The starting design is a 70-residue minibinder of three helices, modelled against the regulatory protein RecX.

Target sequence: MRRTPSRPSKPPVHPLQGEPHGSPCSLATPHHEAPPLPKPPATLRNRALALLSRREHSRLELLRKLKPHTEDEAELETLLDDFAQRGWLSDARFAESWVHGRAARYGGTRLKAELCSKGVAAETIDDTLAHLQTSEAARARDIWQRKFGSPATDAKERARQLRFLATRGFSLDVIYAVVGGDWDDE

Starting design: SELERVREFVRTDPDGRQLARILQAIIERRRRRAERAGYSPGAVAQIVSQAEREMLAELAEFRRQVEAAQ

A model of the two together, with the target as the first chain:
Amino acid sequence: MRRTPSRPSKPPVHPLQGEPHGSPCSLATPHHEAPPLPKPPATLRNRALALLSRREHSRLELLRKLKPHTEDEAELETLLDDFAQRGWLSDARFAESWVHGRAARYGGTRLKAELCSKGVAAETIDDTLAHLQTSEAARARDIWQRKFGSPATDAKERARQLRFLATRGFSLDVIYAVVGGDWDDE
Amino acid sequence: SELERVREFVRTDPDGRQLARILQAIIERRRRRAERAGYSPGAVAQIVSQAEREMLAELAEFRRQVEAAQ
Repeated sequence: MRRTPSRPSKPPVHPLQGEPHGSPCSLATPHHEAPPLPKPPATLRNRALALLSRREHSRLELLRKLKPHTEDEAELETLLDDFAQRGWLSDARFAESWVHGRAARYGGTRLKAELCSKGVAAETIDDTLAHLQTSEAARARDIWQRKFGSPATDAKERARQLRFLATRGFSLDVIYAVVGGDWDDE
Repeated sequence: SELERVREFVRTDPDGRQLARILQAIIERRRRRAERAGYSPGAVAQIVSQAEREMLAELAEFRRQVEAAQ
């Protein structure tokens, strides 16, 4: 069963800011280069392809972005089914792309929550994240090293380090192994 | 905004050149992903070739829509 979470409006400044870490999109050059011809029909399909050219989308995310451009939800669902059949749309590719861009900064708990909010099915999420369990401690240590670089010297600093990693969605066992095992110099 | 760029694209692309660039960008991303995932060069070529056939179908459909709107 899908849920449609509320989404905030995008800031007007950035062209593709619906995603936290999506690639920036620049359309600086081809604007208005086309000859003056009859207007082509605006199609929901061409809008969808333009969105997918920026990055992968989940089915739910694409549905949400296209819904304001049509009053016919059955037409929209048929479009999304057709895109899935043709390979333009794939929750599995979306999930892998999302994780690839974010796994260096986030733990499995946060990545799972993000994919769930994008409507990716639990089986697809589990398949996508299966490769990350063995690397979670190393990824947390890399982030910890870059941010802090040294063990905490008092309880206040230790709490800060624990919260930093917890907010990024690393498991408690991993967080304690990275931060809390050593109060001595290494 | 993203919506503004989509509107601008549809308005300014009567010959399908921008659509072709869009589809080529999608296909190149799929190529890189398949290479990163460790697929053989032959399997990567098959993935890309199938996507290219779908690209040509999209361009043909777009040109039909433009002609019908005239």

All structures and changes in binding described here are computed from predicted interfaces, not measured.

The binder's second helix lies across the target. Its I22, L23 and I26 cover a largely nonpolar patch formed by target L49, A50, L52, S53 and W88. Further along, binder R29, R30, R33 and R36 reach polar groups, including target E56, E96, H100 and exposed backbone. From the third helix, binder E54 and E58 form salt bridges with target R86 and R45 respectively, while binder F62 rests against target N46. The first helix touches target R47, L51, R54 and H69.

Round 1 applies R29E+F62N to the starting design and gives a poorer predicted binder. Binder R29 hydrogen-bonds to the backbone of target L52 and S53 and pairs with target E56. Glutamate cannot donate those bonds and would face a like charge, while asparagine at 62 removes the ring beside target N46. The variant cannot be placed reliably, and either substitution could be responsible.

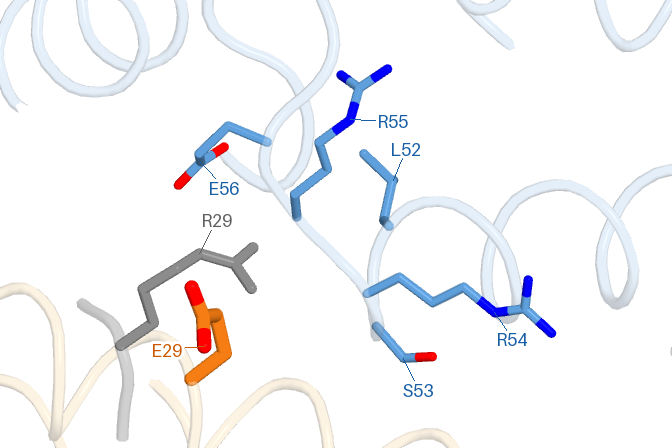
R29E near target L52, S53, R55 and E56, with the old side chain gray, the new one orange and target residues blue. The close-ups each come from a single predicted structure, whose polar contacts are dashed; the text goes by what most predictions agree on, which may be fewer bonds.

In round 2, R30P makes the design far less likely to bind, by the model. Binder R30 hydrogen-bonds to the backbone of target G87 and lies against target R93, despite their like charges. With proline, no dependable binding position emerges. Proline cannot make that bond and probably also distorts the second helix.

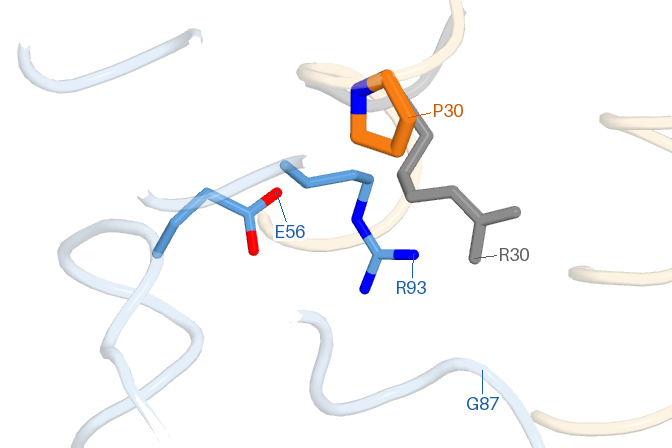
R30P laid onto the earlier pose, with target E56, G87 and R93.

Round 3 tries E54Y in the third helix, and predicted affinity increases. Tyrosine gives up the salt bridge with target R86 but stays against both R86 and W88 as the binder shifts. A broad aromatic ring may suit the flat faces of arginine and tryptophan better than a carboxylate does. This variant becomes the best design so far.

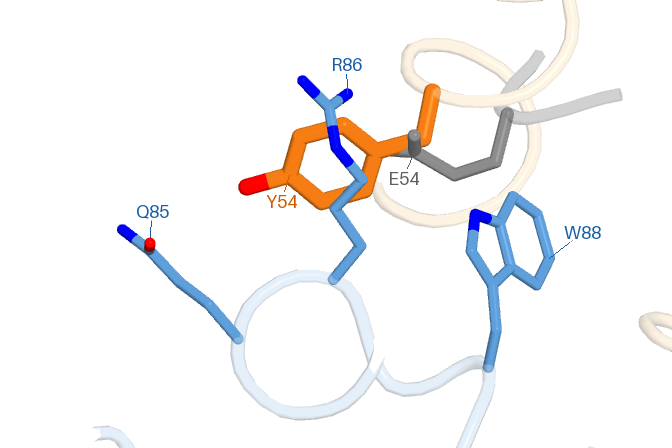
E54Y beside target Q85, R86 and W88.

With R7Y+R30Y in round 4, the modelled interface deteriorates sharply. Binder R7, in the first helix, sits against target R47, and binder R30 against target R93, so both substitutions remove a meeting of positive charges. Even so, the model cannot settle on a placement. Losing the hydrogen bond from binder R30 to target G87 would fit round 2, but the effect of R7Y cannot be separated.

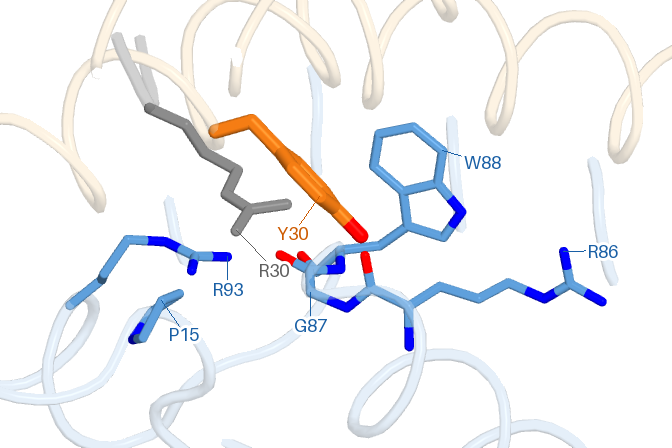
R30Y superimposed on the earlier pose, near target R86, G87, W88 and R93.

Round 5, E58Y, underperforms heavily in silico. Binder E58, on the third helix, forms a salt bridge with target R45 and touches target L49; the variant has no reliable docking position. Tyrosine removes the charge and adds bulk, either of which could explain the loss. The exchange that helps at position 54 thus does not transfer one helical turn along.

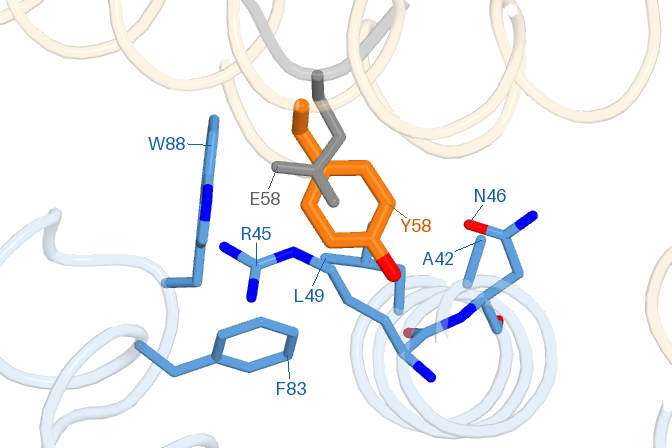
E58Y laid onto the earlier pose, near target R45, N46, L49 and W88.

In round 6, I26Y produces a much poorer predicted binder. Binder I26 sits in the middle of the second helix's contact face, against target L52, S53 and W88. The variant's position is uncertain, but a likely reason is that a long ring with a polar tip does not fit a space suited to compact isoleucine.

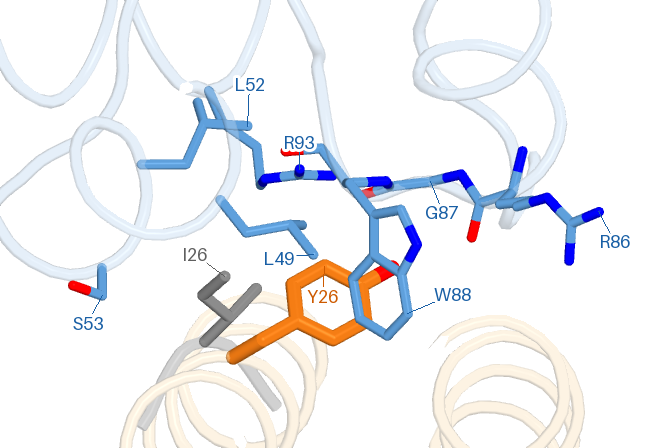
I26Y on the earlier pose, among target L49, L52, S53 and W88.

Round 7 makes the substitution Y54R, and predicted affinity decreases steeply. The ring lying against target R86 and W88 is gone, and no convincing complex is found. Arginine would put a positive charge beside target R86, a repulsion that neither glutamate nor tyrosine at this position would suffer.

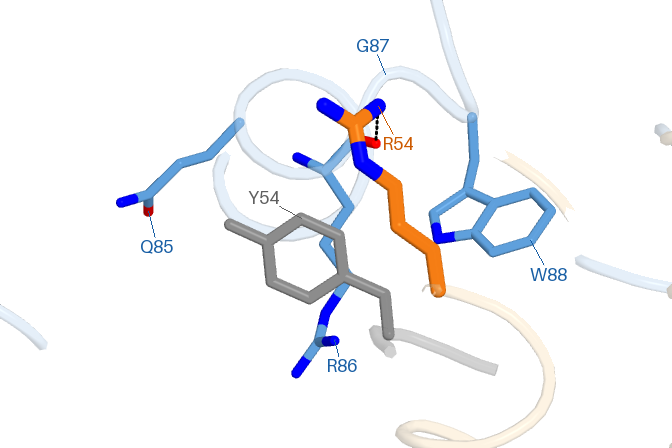
Y54R with target Q85, R86, G87 and W88.

Round 8 introduces E2Q+F9W in the first helix, and the modelled interface improves. Binder E2 touches target L51 and R54 and pairs with target K65, whereas glutamine only grazes target E75. Binder W9 keeps the phenylalanine's contact with target N46 and extends to target P41. As the pose adjusts, binder Y39 meets target L16 and binder R36 loses a salt bridge with target E96. The larger ring may help, but neither substitution is tested alone. Both are carried forward with E54Y.

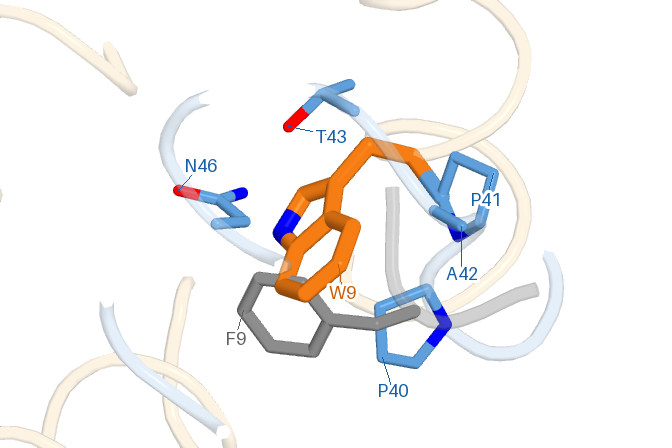
F9W near target P41, T43 and N46, with the old binder laid onto the new pose.

In round 9, R11K+L23P is far less likely to bind, by the model. Binder R11 has no lasting target contact, while binder L23 rests on target L49 and W88. The variant cannot be docked with confidence. Proline is the likelier cause, since it would remove nonpolar contact and disturb the second helix, though this pair does not isolate it.

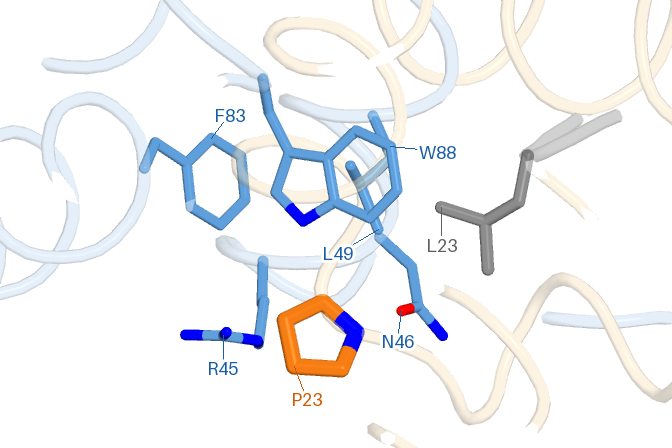
L23P overlaid on the earlier pose, near target L49, F83 and W88.

Round 10 tests D15E, and predicted affinity increases greatly. Neither side chain, early in the second helix, makes a persistent contact with the target. The binder shifts, and its R5, W9 and Y39 lose contact with target T43, N46 and L16 respectively. These contacts do not explain the gain. D15E joins the best design so far.

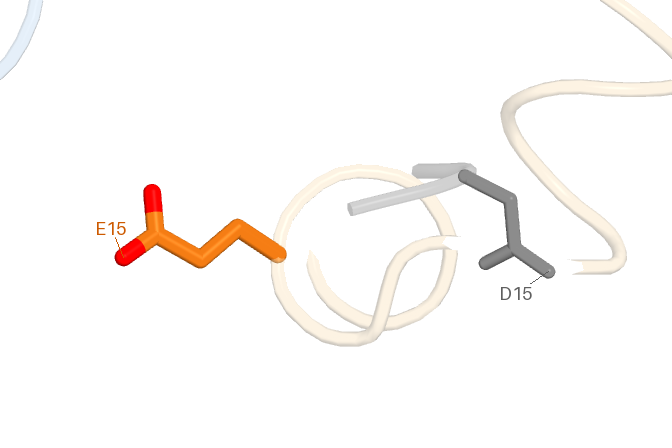
D15E with the old binder laid onto the new pose and no target residue close enough to be drawn.

With R33K in round 11, the design underperforms by a wide margin in silico. Binder R33 lies along target R93 and E96 and forms a salt bridge with the latter. Lysine keeps the bridge but loses the packing. In the shifted pose, binder I27, R29 and R30 also lose packing against target W88, E56 and G87 respectively. Keeping the charge is not enough here, and the cost may come from loosening along the whole second helix.

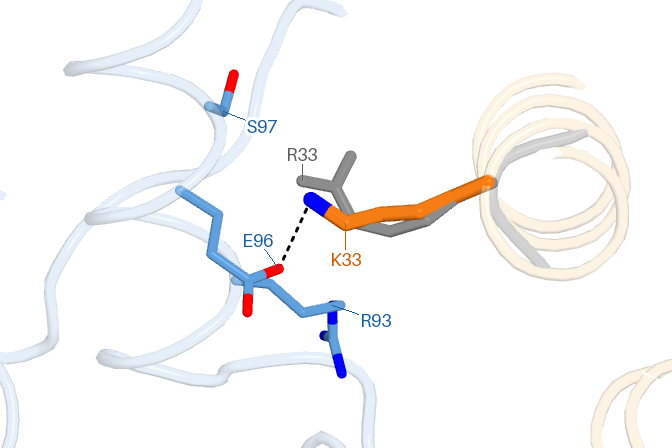
R33K near target R93, E96 and S97, with the old binder laid onto the new pose.

Round 12, R29Y, leaves predicted affinity about the same. The arginine's bonds to the backbone of target L52 and S53 and its salt bridge with target E56 disappear, and tyrosine lies against target R93 and E96 instead. The binder adopts a different pose, so this does not show that tyrosine can do the arginine's job at the original site. R29 is retained.

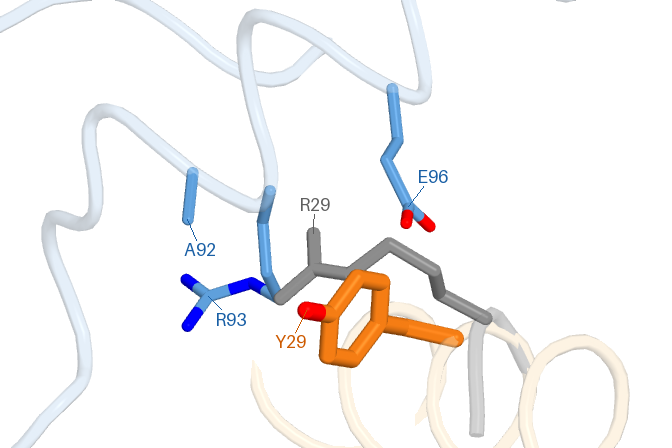
R29Y near target A92, R93 and E96, with the old binder laid onto the new pose.

In round 13, L19A+I22K gives a poorer predicted binder. Binder L19 only brushes target N46 and L49, and alanine loses even that. Lysine at 22 keeps the isoleucine's contacts with target A50 and S53 but not L49. With the accompanying shift, binder I26 also leaves target L49, and binder R29 loses its bond to the backbone of target S53. Thinner nonpolar cover over L49 is a plausible cause, to which both substitutions could contribute.

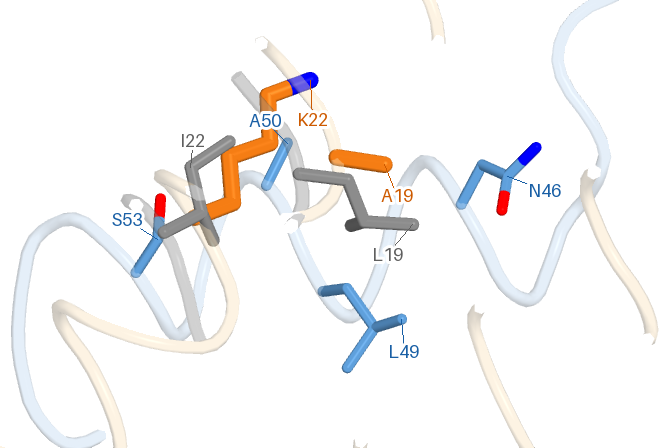
L19A+I22K with target N46, L49, A50 and S53.

Round 14 places E61R+F62V in the third helix, and the modelled interface deteriorates severely. Binder E61 has no regular partner on the target and binder F62 only skims target N46, yet the variant has no trustworthy placement. Such sparse contacts do not account for the loss. Added positive charge near target R45 and R86, or valine's weak preference for helices, might play a part.

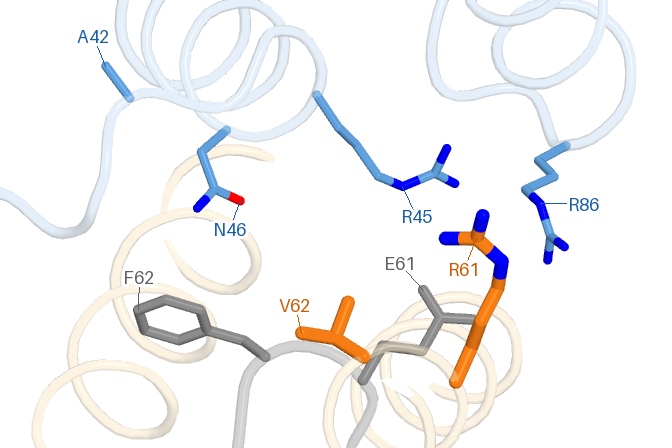
E61R+F62V with target A42, R45, N46 and R86.

In round 15, I22Y+Y54H performs about level with the best design so far in silico. Binder Y22 still covers target L49, A50 and S53, and binder H54 still lies against target R86 and W88. The pose shifts: binder L19 and A25 gain packing with target L49 and S53, while binder I26 and E58 lose it with target L49 and R45. Binder R33 also nears the like charge of target R93. Both rings seem tolerated, although opposing effects could cancel. Neither is kept.

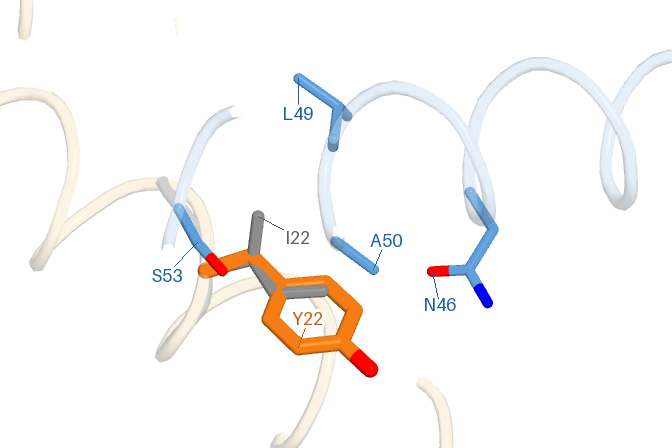
I22Y near target L49, A50 and S53, with the old binder laid onto the new pose.

Round 16 tries R33N, which is about as likely to bind, by the model. Asparagine loses the salt bridge with target E96 and only lightly touches target E56. The binder resettles: its R36 gains a hydrogen bond to target H100, its E58 trades packing with target R45 and L49 for W88, and its R30 loses packing with target G87. The new contacts may offset the losses. Taken with R33K, this suggests that the bridge from position 33 is neither sufficient nor essential. R33 stays.

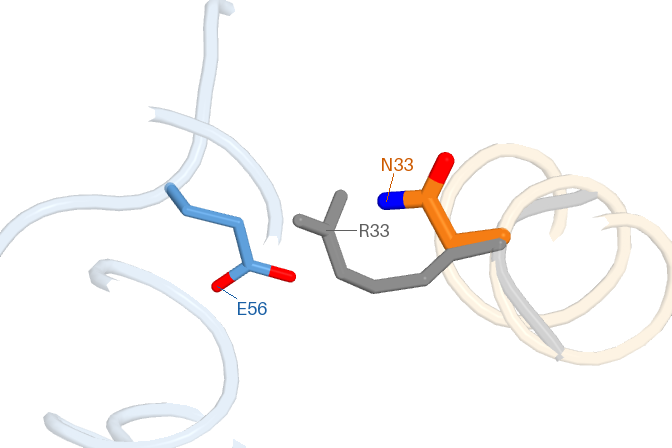
R33N near target E56, with the old binder laid onto the new pose.

With F62E in round 17, predicted affinity is essentially unchanged. Glutamate turns a glancing contact with target N46 into a hydrogen bond, while a shift takes binder I26 off target L49. The ring at 62 therefore appears dispensable, which argues against blaming its loss alone for round 14. The substitution is not carried forward.

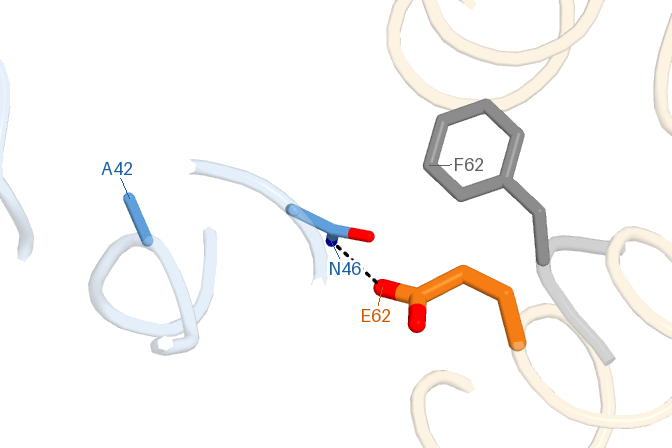
F62E beside target A42 and N46.

The best design overall is that of round 10, carrying E2Q+F9W+D15E+E54Y. It is a far better predicted binder than the starting design, and its interface is modelled with confidence.

Final design: SQLERVREWVRTDPEGRQLARILQAIIERRRRRAERAGYSPGAVAQIVSQAERYMLAELAEFRRQVEAAQ

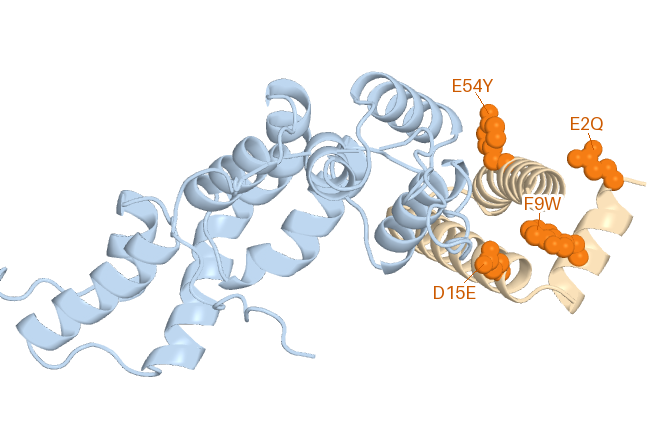
The final complex, with the target pale blue, the binder pale orange and side chains that differ from the start as orange spheres.

On RecX, the predictions favor an unbroken helix that lays nonpolar side chains over target L49, A50, L52 and W88, here binder I22, L23, I26 and I27. Position 26 appears to need a compact side chain, while 22 can take a ring, at least alongside Y54H. Beside this patch, they favor arginines at binder 29 and 30, bonding to the backbone of target L52, S53 and G87, with R29 also pairing with target E56. At binder 33, arginine or asparagine serves, but lysine does not. On the third helix, they favor an aromatic ring at 54 against target R86 and W88, and glutamate at 58 bridging target R45 and R86. Glutamate at binder 15 is strongly favored for reasons the contacts leave open, and binder Q2 and W9 are supported only as a pair.

The predictions disfavor proline in the second helix, tyrosine at binder 26 or 58, and arginine at 54. On the weaker evidence of paired substitutions, they also caution against lysine at 22, glutamate at 29, tyrosine at 30 and arginine at 61.